The target is an alpha/beta hydrolase from the Bacteria candidate phyla, and the sequence used here may be just one domain of the protein. The designs are helical minibinders of 65 residues.

Target sequence: MKLYLIPAYQETIRNQGYRRIITAAEKAGYGVEILNLQIQNRKFNEVIAEGIEMINRSTSEPKAILGFSTGALIAYQIATKIRFEKAFFCSLSPLLEDDIPKTITPYVRYFGKETVLDLKKQKYGTSLANETFFFTGDHEGRKLISRTKTLAVKNDGNLIVIKDNDHELNRDYTKEISLKL

Starting binder: DREVIEAGRELLRVAETDMAAAERLARRSVRRFRSSRELFVLAHFLSQYSDELLEFLSEVVDEEQ

Predicted complex (target, then binder):
């Protein structure tokens, strides 16, 4: 089974958290493919379409998807269009609909105006995955935790809360992920 | 990003009792955190708790353009 791994924007698999996930997935019998997607200065829908095209070129079935932070948001939107056996949404960044307030310069500087405008137009759909796993640290921000819980209910998914964690793929977090691979 | 989040927590705490002091602290934070990543992390953290502080932070960032 192939696992498509989507890191957070501007993060690489040099980070120990992603390395632990890759090792655990390989031990569980997955082949891991990293999706490196450019979010900045383009419509968010185009990022999603590119991710879908990359997955469709790789004809592996069954398949799984995992994303962290902004990568989890991308993974979630892809999973509304492609059926996965398992989907892992880790500390999903709340950036769609009304998650971004009006007129926010720091968001525009980081992502670019075109990206931010398109993010605000996007809606959270329902994942097609056979099983969904939503992860959050218990010390993450209120909006992230609330959105994670809402999406877990919407998808009839599994909610996993990591104790003593604030948006970090530490050993406890990656261990909890590995238990579901 | 730990240092940035801790600055955001302090901003929220100060703003509970003294918004003028929080505004001064926010201006110092924008001068301290210069990268677009750092400012985004701070803004996104504040957005989860206080639209008022987020709007002020955004105004300060605009002023420095």

The site combines a loop and helix running from the target's Pro101 to Phe111, a neighboring stretch from Ser93 to Leu95, and a segment from His139 to Leu144. Acidic target residues, including Glu11 and Asp166, lie around it. The binder meets this surface mainly with its third and fourth helices.

All structures here are computed, so every effect on binding is a prediction rather than a measurement. Each variant makes one substitution in the template, meaning the best design so far, and is compared with it.

What happens on changing arginine 9 to glutamate, in the binder's first helix? Predicted binding is essentially unchanged. Arg9 forms a salt bridge with the target's Asp166, while the glutamate finds no lasting partner. Since even a charge reversal is tolerated, this bridge probably contributes little, as is common for ion pairs exposed to water. The template keeps Arg9.

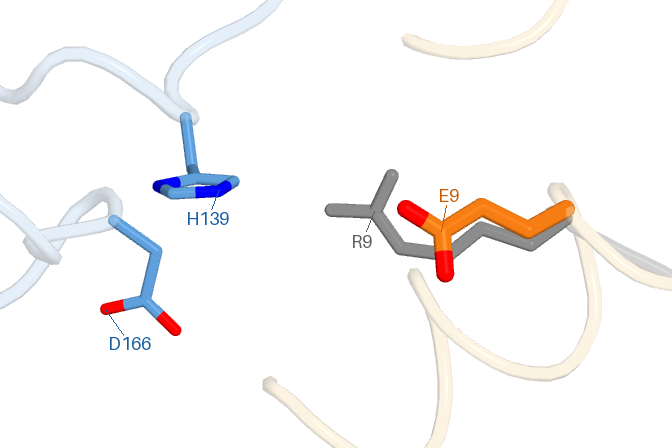
Arginine 9 to glutamate near the target's His139 and Asp166, with the old side chain in gray, the new one in orange and target residues in blue. Dashes in these pictures mark polar contacts in a single prediction; the text counts only contacts that most of the models share.

How does the design respond to glutamine 65 to leucine, at the binder's C-terminus? The substitution is predicted to be neutral. Both side chains rest against the target's Arg109, so that contact does not seem to need a polar group. The binder's Tyr49 loses a hydrogen bond to the backbone of the target's Arg142, at no apparent cost. Gln65 stays.

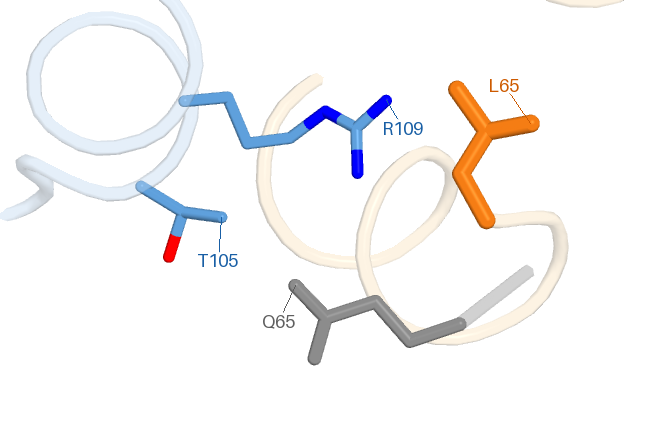
Glutamine 65 to leucine, with the target's Thr105 and Arg109.

What about glutamate 64 to threonine, at the end of the fourth helix? Predicted binding remains about the same. Neither residue makes a persistent contact with the target, so there is little to gain or lose directly. The hydrogen bond from the binder's Tyr49 to the target's Arg142 disappears here too. The template is left as it is.

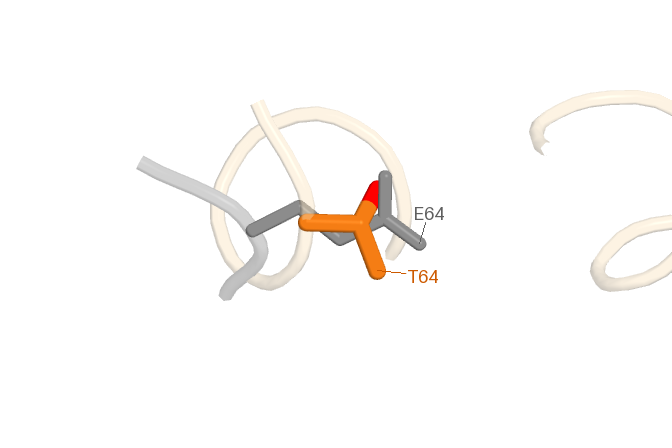
Glutamate 64 to threonine, with no target residue near enough to be drawn.

What does serine 58 to asparagine do, in the middle of the fourth helix? Predicted binding is improved. The serine hydrogen bonds to both the side chain and the backbone of the target's Thr105. Asparagine preserves those bonds and also reaches the target's Ile104. The likely advantage is a slightly longer polar side chain that fills more space while still satisfying the threonine.

The gain comes even though the binder's Val61 leaves the target's Arg109 and the binder's Tyr49 gives up its bond to the target's Arg142. Asn58 enters the template.

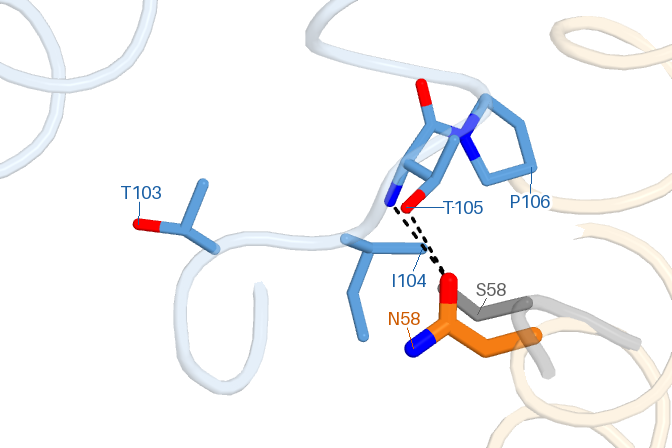
Serine 58 to asparagine, beside the target's Thr103, Ile104, Thr105 and Pro106.

One helical turn along, what is the effect of aspartate 62 to glutamate? The predicted effect is positive. Both acids hydrogen bond to the target's Thr105, so the contacts alone do not explain the difference. The extra methylene may let the carboxylate reach its partner more comfortably, and glutamate generally suits a helix better than aspartate does. Glu62 is carried forward.

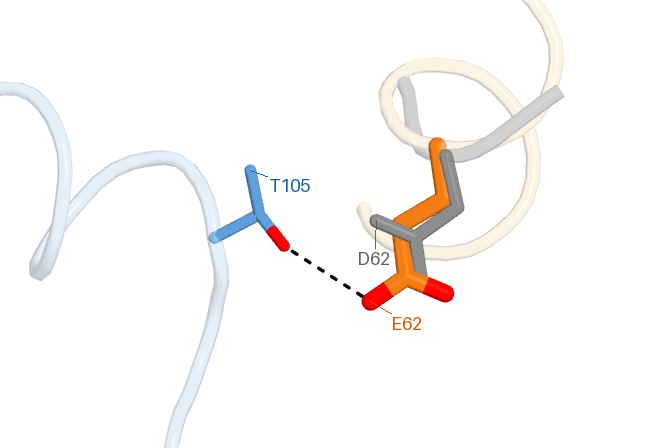
Aspartate 62 to glutamate, with the target's Thr105.

How does leucine 54 to histidine fare, earlier in the same helix? It is predicted to impair binding severely. Leu54 nestles against the target's Pro101 and Ile104, both nonpolar. Histidine still touches the proline but loses the isoleucine, hydrogen bonding instead to the side chain and backbone of the target's Thr103.

Other binder residues shift too: Asn58 moves from the target's Ile104 to Thr103, Ala43 loses the target's Tyr107, and Val61 loses the target's Thr105. New hydrogen bonds appear to be poor compensation for a close hydrophobic fit. The template retains Leu54.

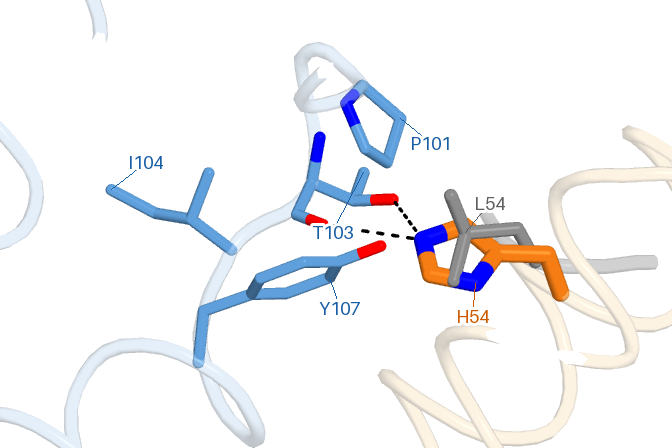
Leucine 54 to histidine, among the target's Pro101, Thr103, Ile104 and Tyr107.

And what comes of asparagine 58 to histidine? Predicted binding is sharply reduced. Histidine lies against the target's Thr105 and keeps a hydrogen bond to it, but lacks asparagine's bond to the Thr105 backbone and its contact with the target's Ile104. Serine and asparagine both make that backbone bond, which suggests the position needs a compact polar group that can approach the main chain. A rigid ring probably cannot adopt the same geometry. Asn58 remains.

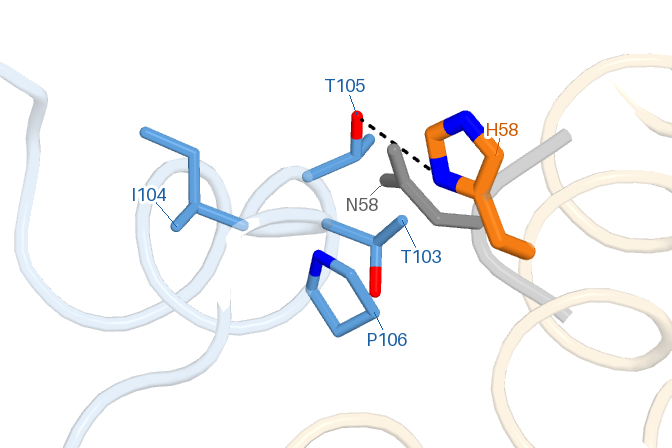
Asparagine 58 to histidine, facing the target's Thr103, Ile104, Thr105 and Pro106.

In the third helix, what follows from histidine 44 to phenylalanine? The substitution is computed to be favorable. His44 contacts the target's Pro94 and Tyr107 and hydrogen bonds to the tyrosine. Phenylalanine gives up Tyr107 and settles against the target's Ser93, Pro94 and Leu95. This patch is largely nonpolar, and covering it with a hydrophobic ring is plausibly worth more than the lost hydrogen bond. The binder's Tyr49 also picks up a backbone hydrogen bond with the target's Arg142. Phe44 joins the template.

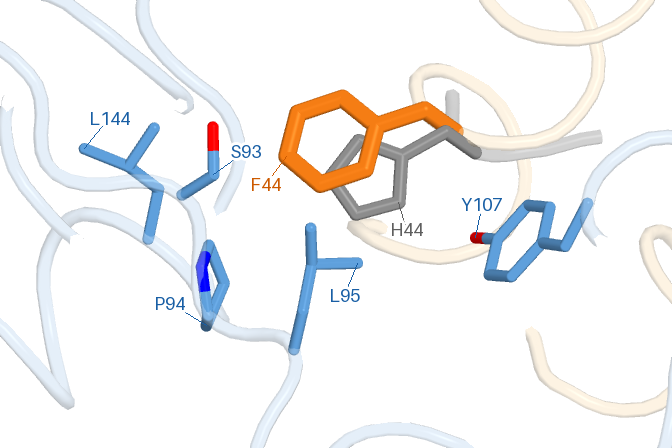
Histidine 44 to phenylalanine, with the target's Ser93, Pro94, Leu95, Tyr107 and Leu144.

What is the result of tyrosine 49 to glutamate, at the end of the third helix? The predicted effect is neutral. Tyr49 lies over the target's Gly141 and makes the backbone hydrogen bond with Arg142. Glutamate replaces these with a salt bridge to that arginine, while the binder's Leu54 loses touch with the target's Pro101. In this template the gains and losses seem to cancel, and Tyr49 is kept.

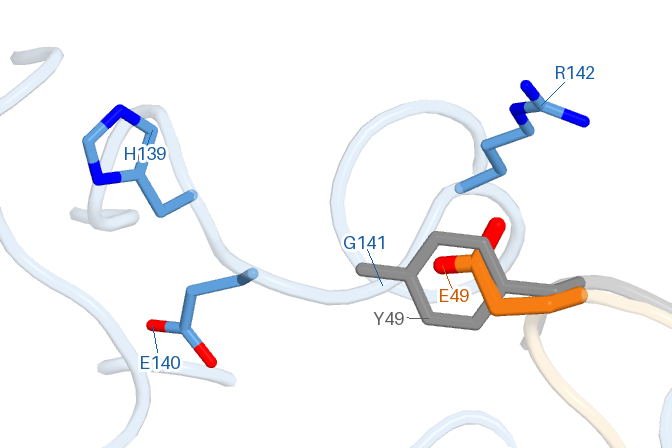
Tyrosine 49 to glutamate, alongside the target's His139, Glu140, Gly141 and Arg142.

What does the nearby substitution of serine 47 to alanine bring? It is predicted to be beneficial. Ser47 hydrogen bonds to the target's Tyr107, whereas alanine only grazes Tyr107 and Lys143. The new contacts come from its neighbor in the binder, Gln48, which now leans on the target's Pro94 and Leu144 and forms a main-chain hydrogen bond with the target's Lys143.

Removing the hydroxyl may let this end of the helix seat more snugly, and alanine is also a strong helix former. The benefit of a substitution can thus lie in what it allows adjacent residues to do. The template takes on Ala47.

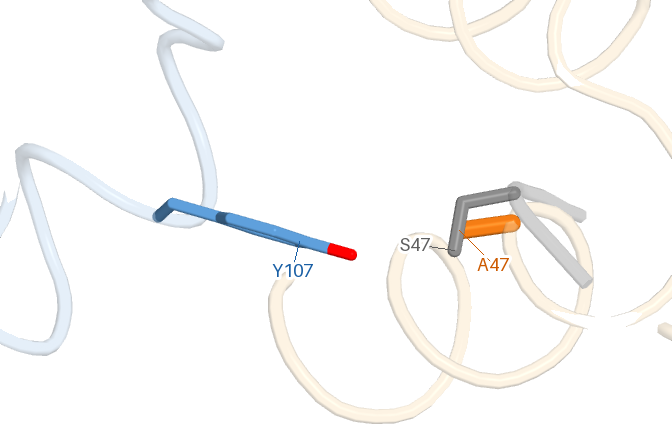
Serine 47 to alanine, next to the target's Tyr107.

With Ala47 in place, how does tyrosine 49 to glutamate perform? This time the predicted effect is negative. In the current template, Tyr49 covers the target's Glu140 and Gly141 and hydrogen bonds to the backbone of His139 and Gly141. Glutamate engages only the target's Arg142, through a salt bridge, a bond to its backbone and side-chain contact.

Elsewhere, the binder's Arg2, Phe44 and Gln48 lose their contacts with the target's Glu168, Leu144 and Pro94, respectively. The tyrosine seems to be better seated than before, so the same substitution now has more to undo. Tyr49 stays in the template.

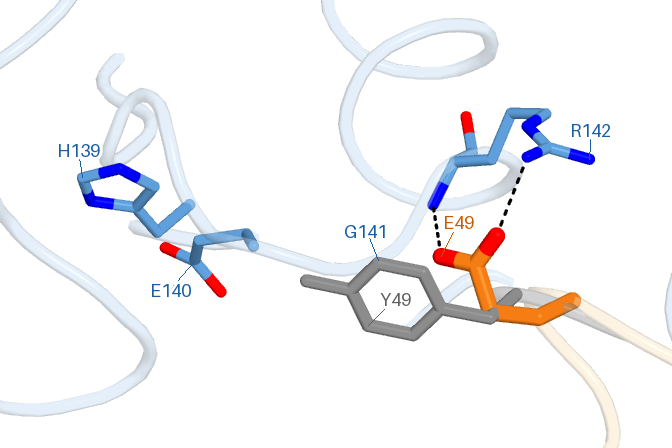
Tyrosine 49 to glutamate in the Ala47 template, with the target's His139, Glu140, Gly141 and Arg142.

Back in the fourth helix, what happens with leucine 54 to tryptophan? The substitution is predicted to be strongly deleterious. Tryptophan touches the target's Pro101 and Lys102 but, like histidine, misses Ile104. The binder's Glu55 gains a salt bridge to the target's Lys102, yet the binder's Gln48 loses the very contacts it acquired with Ala47. Hydrophobicity alone is evidently not enough: the bulky indole probably cannot fit where leucine does and disturbs the surrounding interface. Leu54 is retained.

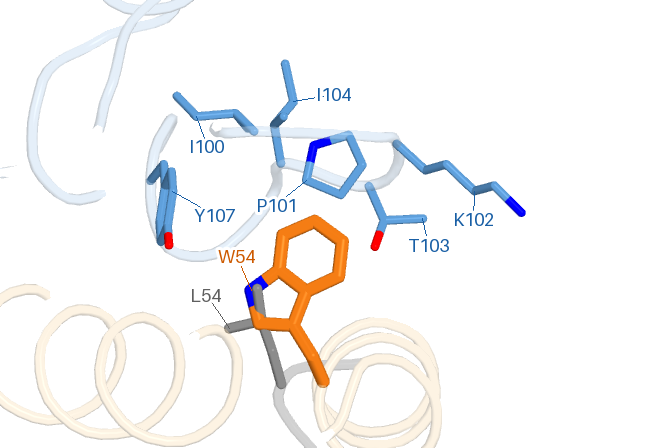
Leucine 54 to tryptophan, by the target's loop from Ile100 to Ile104 and its Tyr107.

What about aspartate 51 to tyrosine, near the start of that helix? Predicted binding is greatly reduced. Asp51 sits against the target's Pro101 and forms a salt bridge with Lys143. Tyrosine keeps the proline contact but has no charge to offer the lysine.

The binder's Ser36 gains contact with the target's Tyr110, and Gln48 bonds to the Lys143 backbone. However, Gln48 loses the target's Pro94 and its main-chain bond with Arg142, and the binder's Phe44 loses the target's Leu144. The salt bridge probably helps anchor this region, though the ring's bulk could also be responsible. The template keeps Asp51.

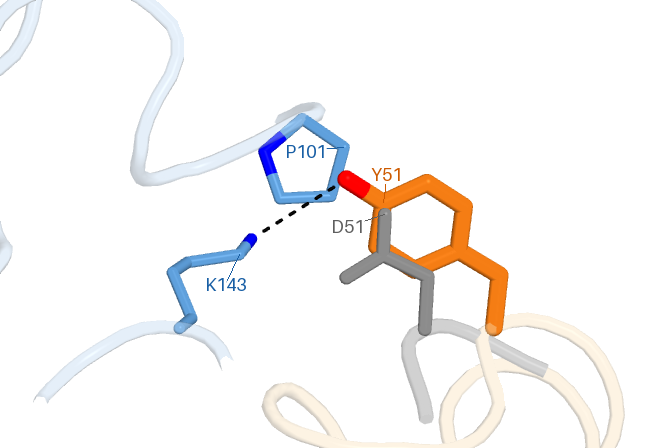
Aspartate 51 to tyrosine, with the target's Pro101 and Lys143.

How does the design take alanine 43 to leucine, in the third helix? The outcome is computed to be highly unfavorable. Ala43 tucks its methyl group against the target's Pro106 and Tyr107. With leucine, the complex cannot be modeled in any reliable arrangement, so there are no new contacts to compare. A reasonable inference is that the two helices approach too closely here to admit a larger side chain. Ala43 stays.

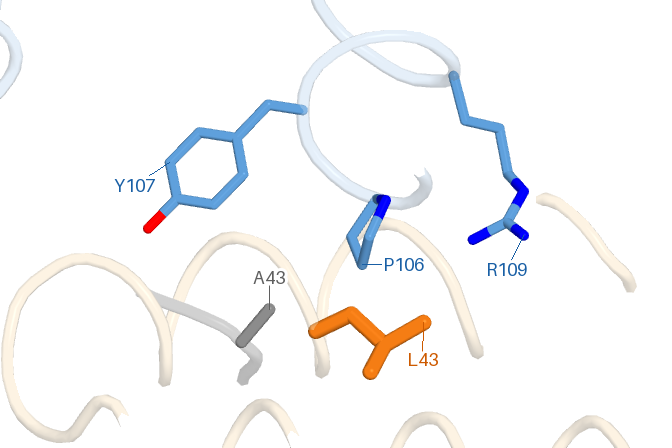
Alanine 43 to leucine, near the target's Pro106, Tyr107 and Arg109.

What is the effect of leucine 54 to arginine? It is predicted to impair binding heavily. Arginine behaves much like histidine, keeping the target's Pro101, losing Ile104, and hydrogen bonding to the side chain and backbone of Thr103. The binder's Ser36, Phe40 and Gln48 gain some contacts, but Phe44 loses the target's Ser93 and Leu144, and Gln48 loses the target's Pro94.

Histidine, tryptophan and arginine all give up Ile104, which suggests that leucine's size and branched nonpolar shape suit this spot particularly well. Leu54 remains in the template.

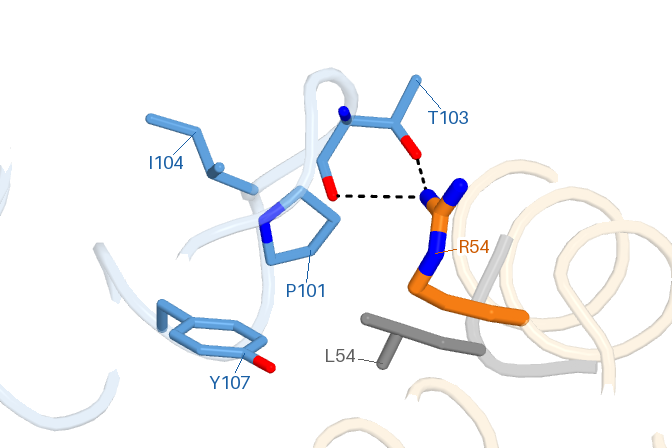
Leucine 54 to arginine, with the target's Pro101, Thr103, Ile104 and Tyr107.

Over in the first helix, what does isoleucine 5 to arginine do? Predicted binding is reduced. Ile5 only brushes the target's Asp166, while arginine hydrogen bonds to that residue's backbone and forms a salt bridge with the target's Glu168. Meanwhile, the binder's Gln48 loses the target's Pro94 and Leu144, and the binder's Asp51 loses the target's Pro101. The new contacts at the rim may draw the binder away from its best fit at the center. Ile5 is kept.

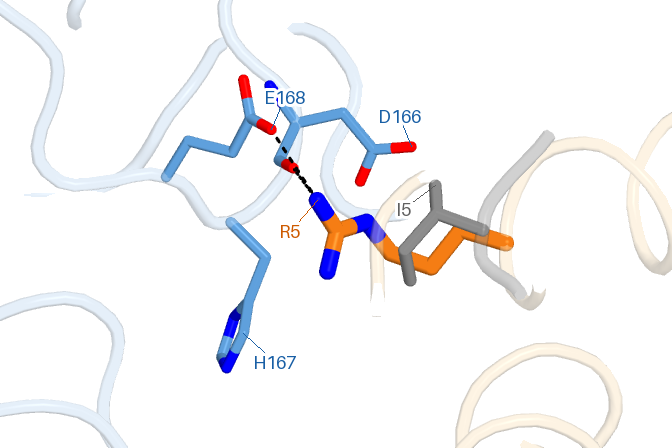
Isoleucine 5 to arginine, opposite the target's Asp166, His167 and Glu168.

How does phenylalanine 44 to methionine turn out? The substitution is predicted to be deleterious. In this template, Phe44 touches the target's Leu144 and His167 as well as Ser93, Pro94 and Leu95. Methionine holds on to Ser93, Pro94 and Leu95 but loses the others. The binder's Gln48 again parts from the target's Pro94 and Leu144, and Asp51 from the target's Pro101. Phenylalanine outdoes both polar histidine and slender methionine, so the pocket appears to prefer a side chain that is both nonpolar and broad. Phe44 stays.

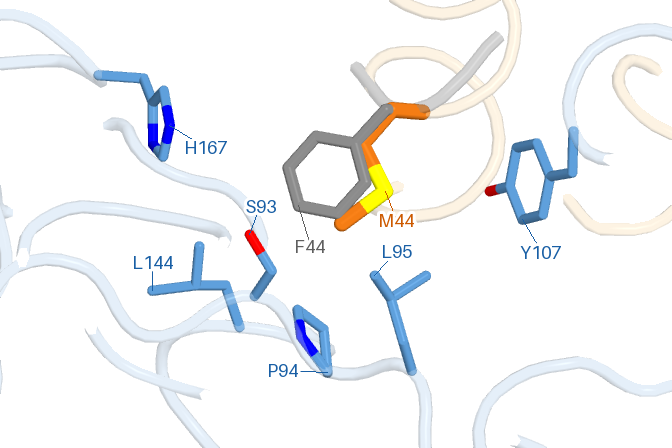
Phenylalanine 44 to methionine, among the target's Ser93, Pro94, Leu95, Tyr107, Leu144 and His167.

The best design overall carries serine 58 to asparagine, aspartate 62 to glutamate, histidine 44 to phenylalanine and serine 47 to alanine. Its predicted binding is greatly improved over the starting binder, and its interface is modeled with confidence.

Final binder: DREVIEAGRELLRVAETDMAAAERLARRSVRRFRSSRELFVLAFFLAQYSDELLEFLNEVVEEEQ

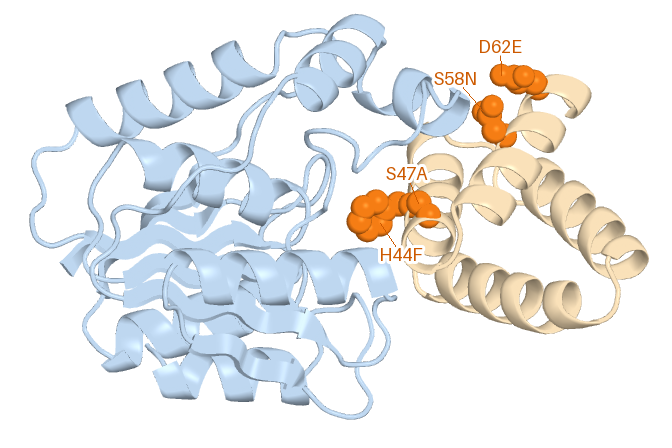
The whole final complex, with the target in pale blue, the binder in pale orange and the side chains that differ from the start as orange spheres.

For this target, the predictions favor a closely fitted, largely nonpolar center. The binder does best with phenylalanine at 44, in the pocket around the target's Pro94 and Leu95, and leucine at 54, against the target's Pro101 and Ile104. Alanine is preferred at 43 and 47, where space seems limited. The binder's Phe40 covers the target's Tyr107, Tyr110 and Phe111, and its Arg37 engages the target's Glu11 and Tyr110, though neither position was varied.

Around that center, the favored polar residues are asparagine at 58 and glutamate at 62 for the target's Thr105, and aspartate at 51 for the target's Lys143. The binder's Gln48, also unvaried, and Tyr49 hold the target's backbone between His139 and Leu144. Binder positions 9, 64 and 65 tolerate the substitutions tried.

The predictions argue against extra bulk at 43, a ring at 51 or 58, and polar or oversized residues at 54. They also discourage adding a salt bridge or hydrogen bond when it comes at the expense of the close fit at the center.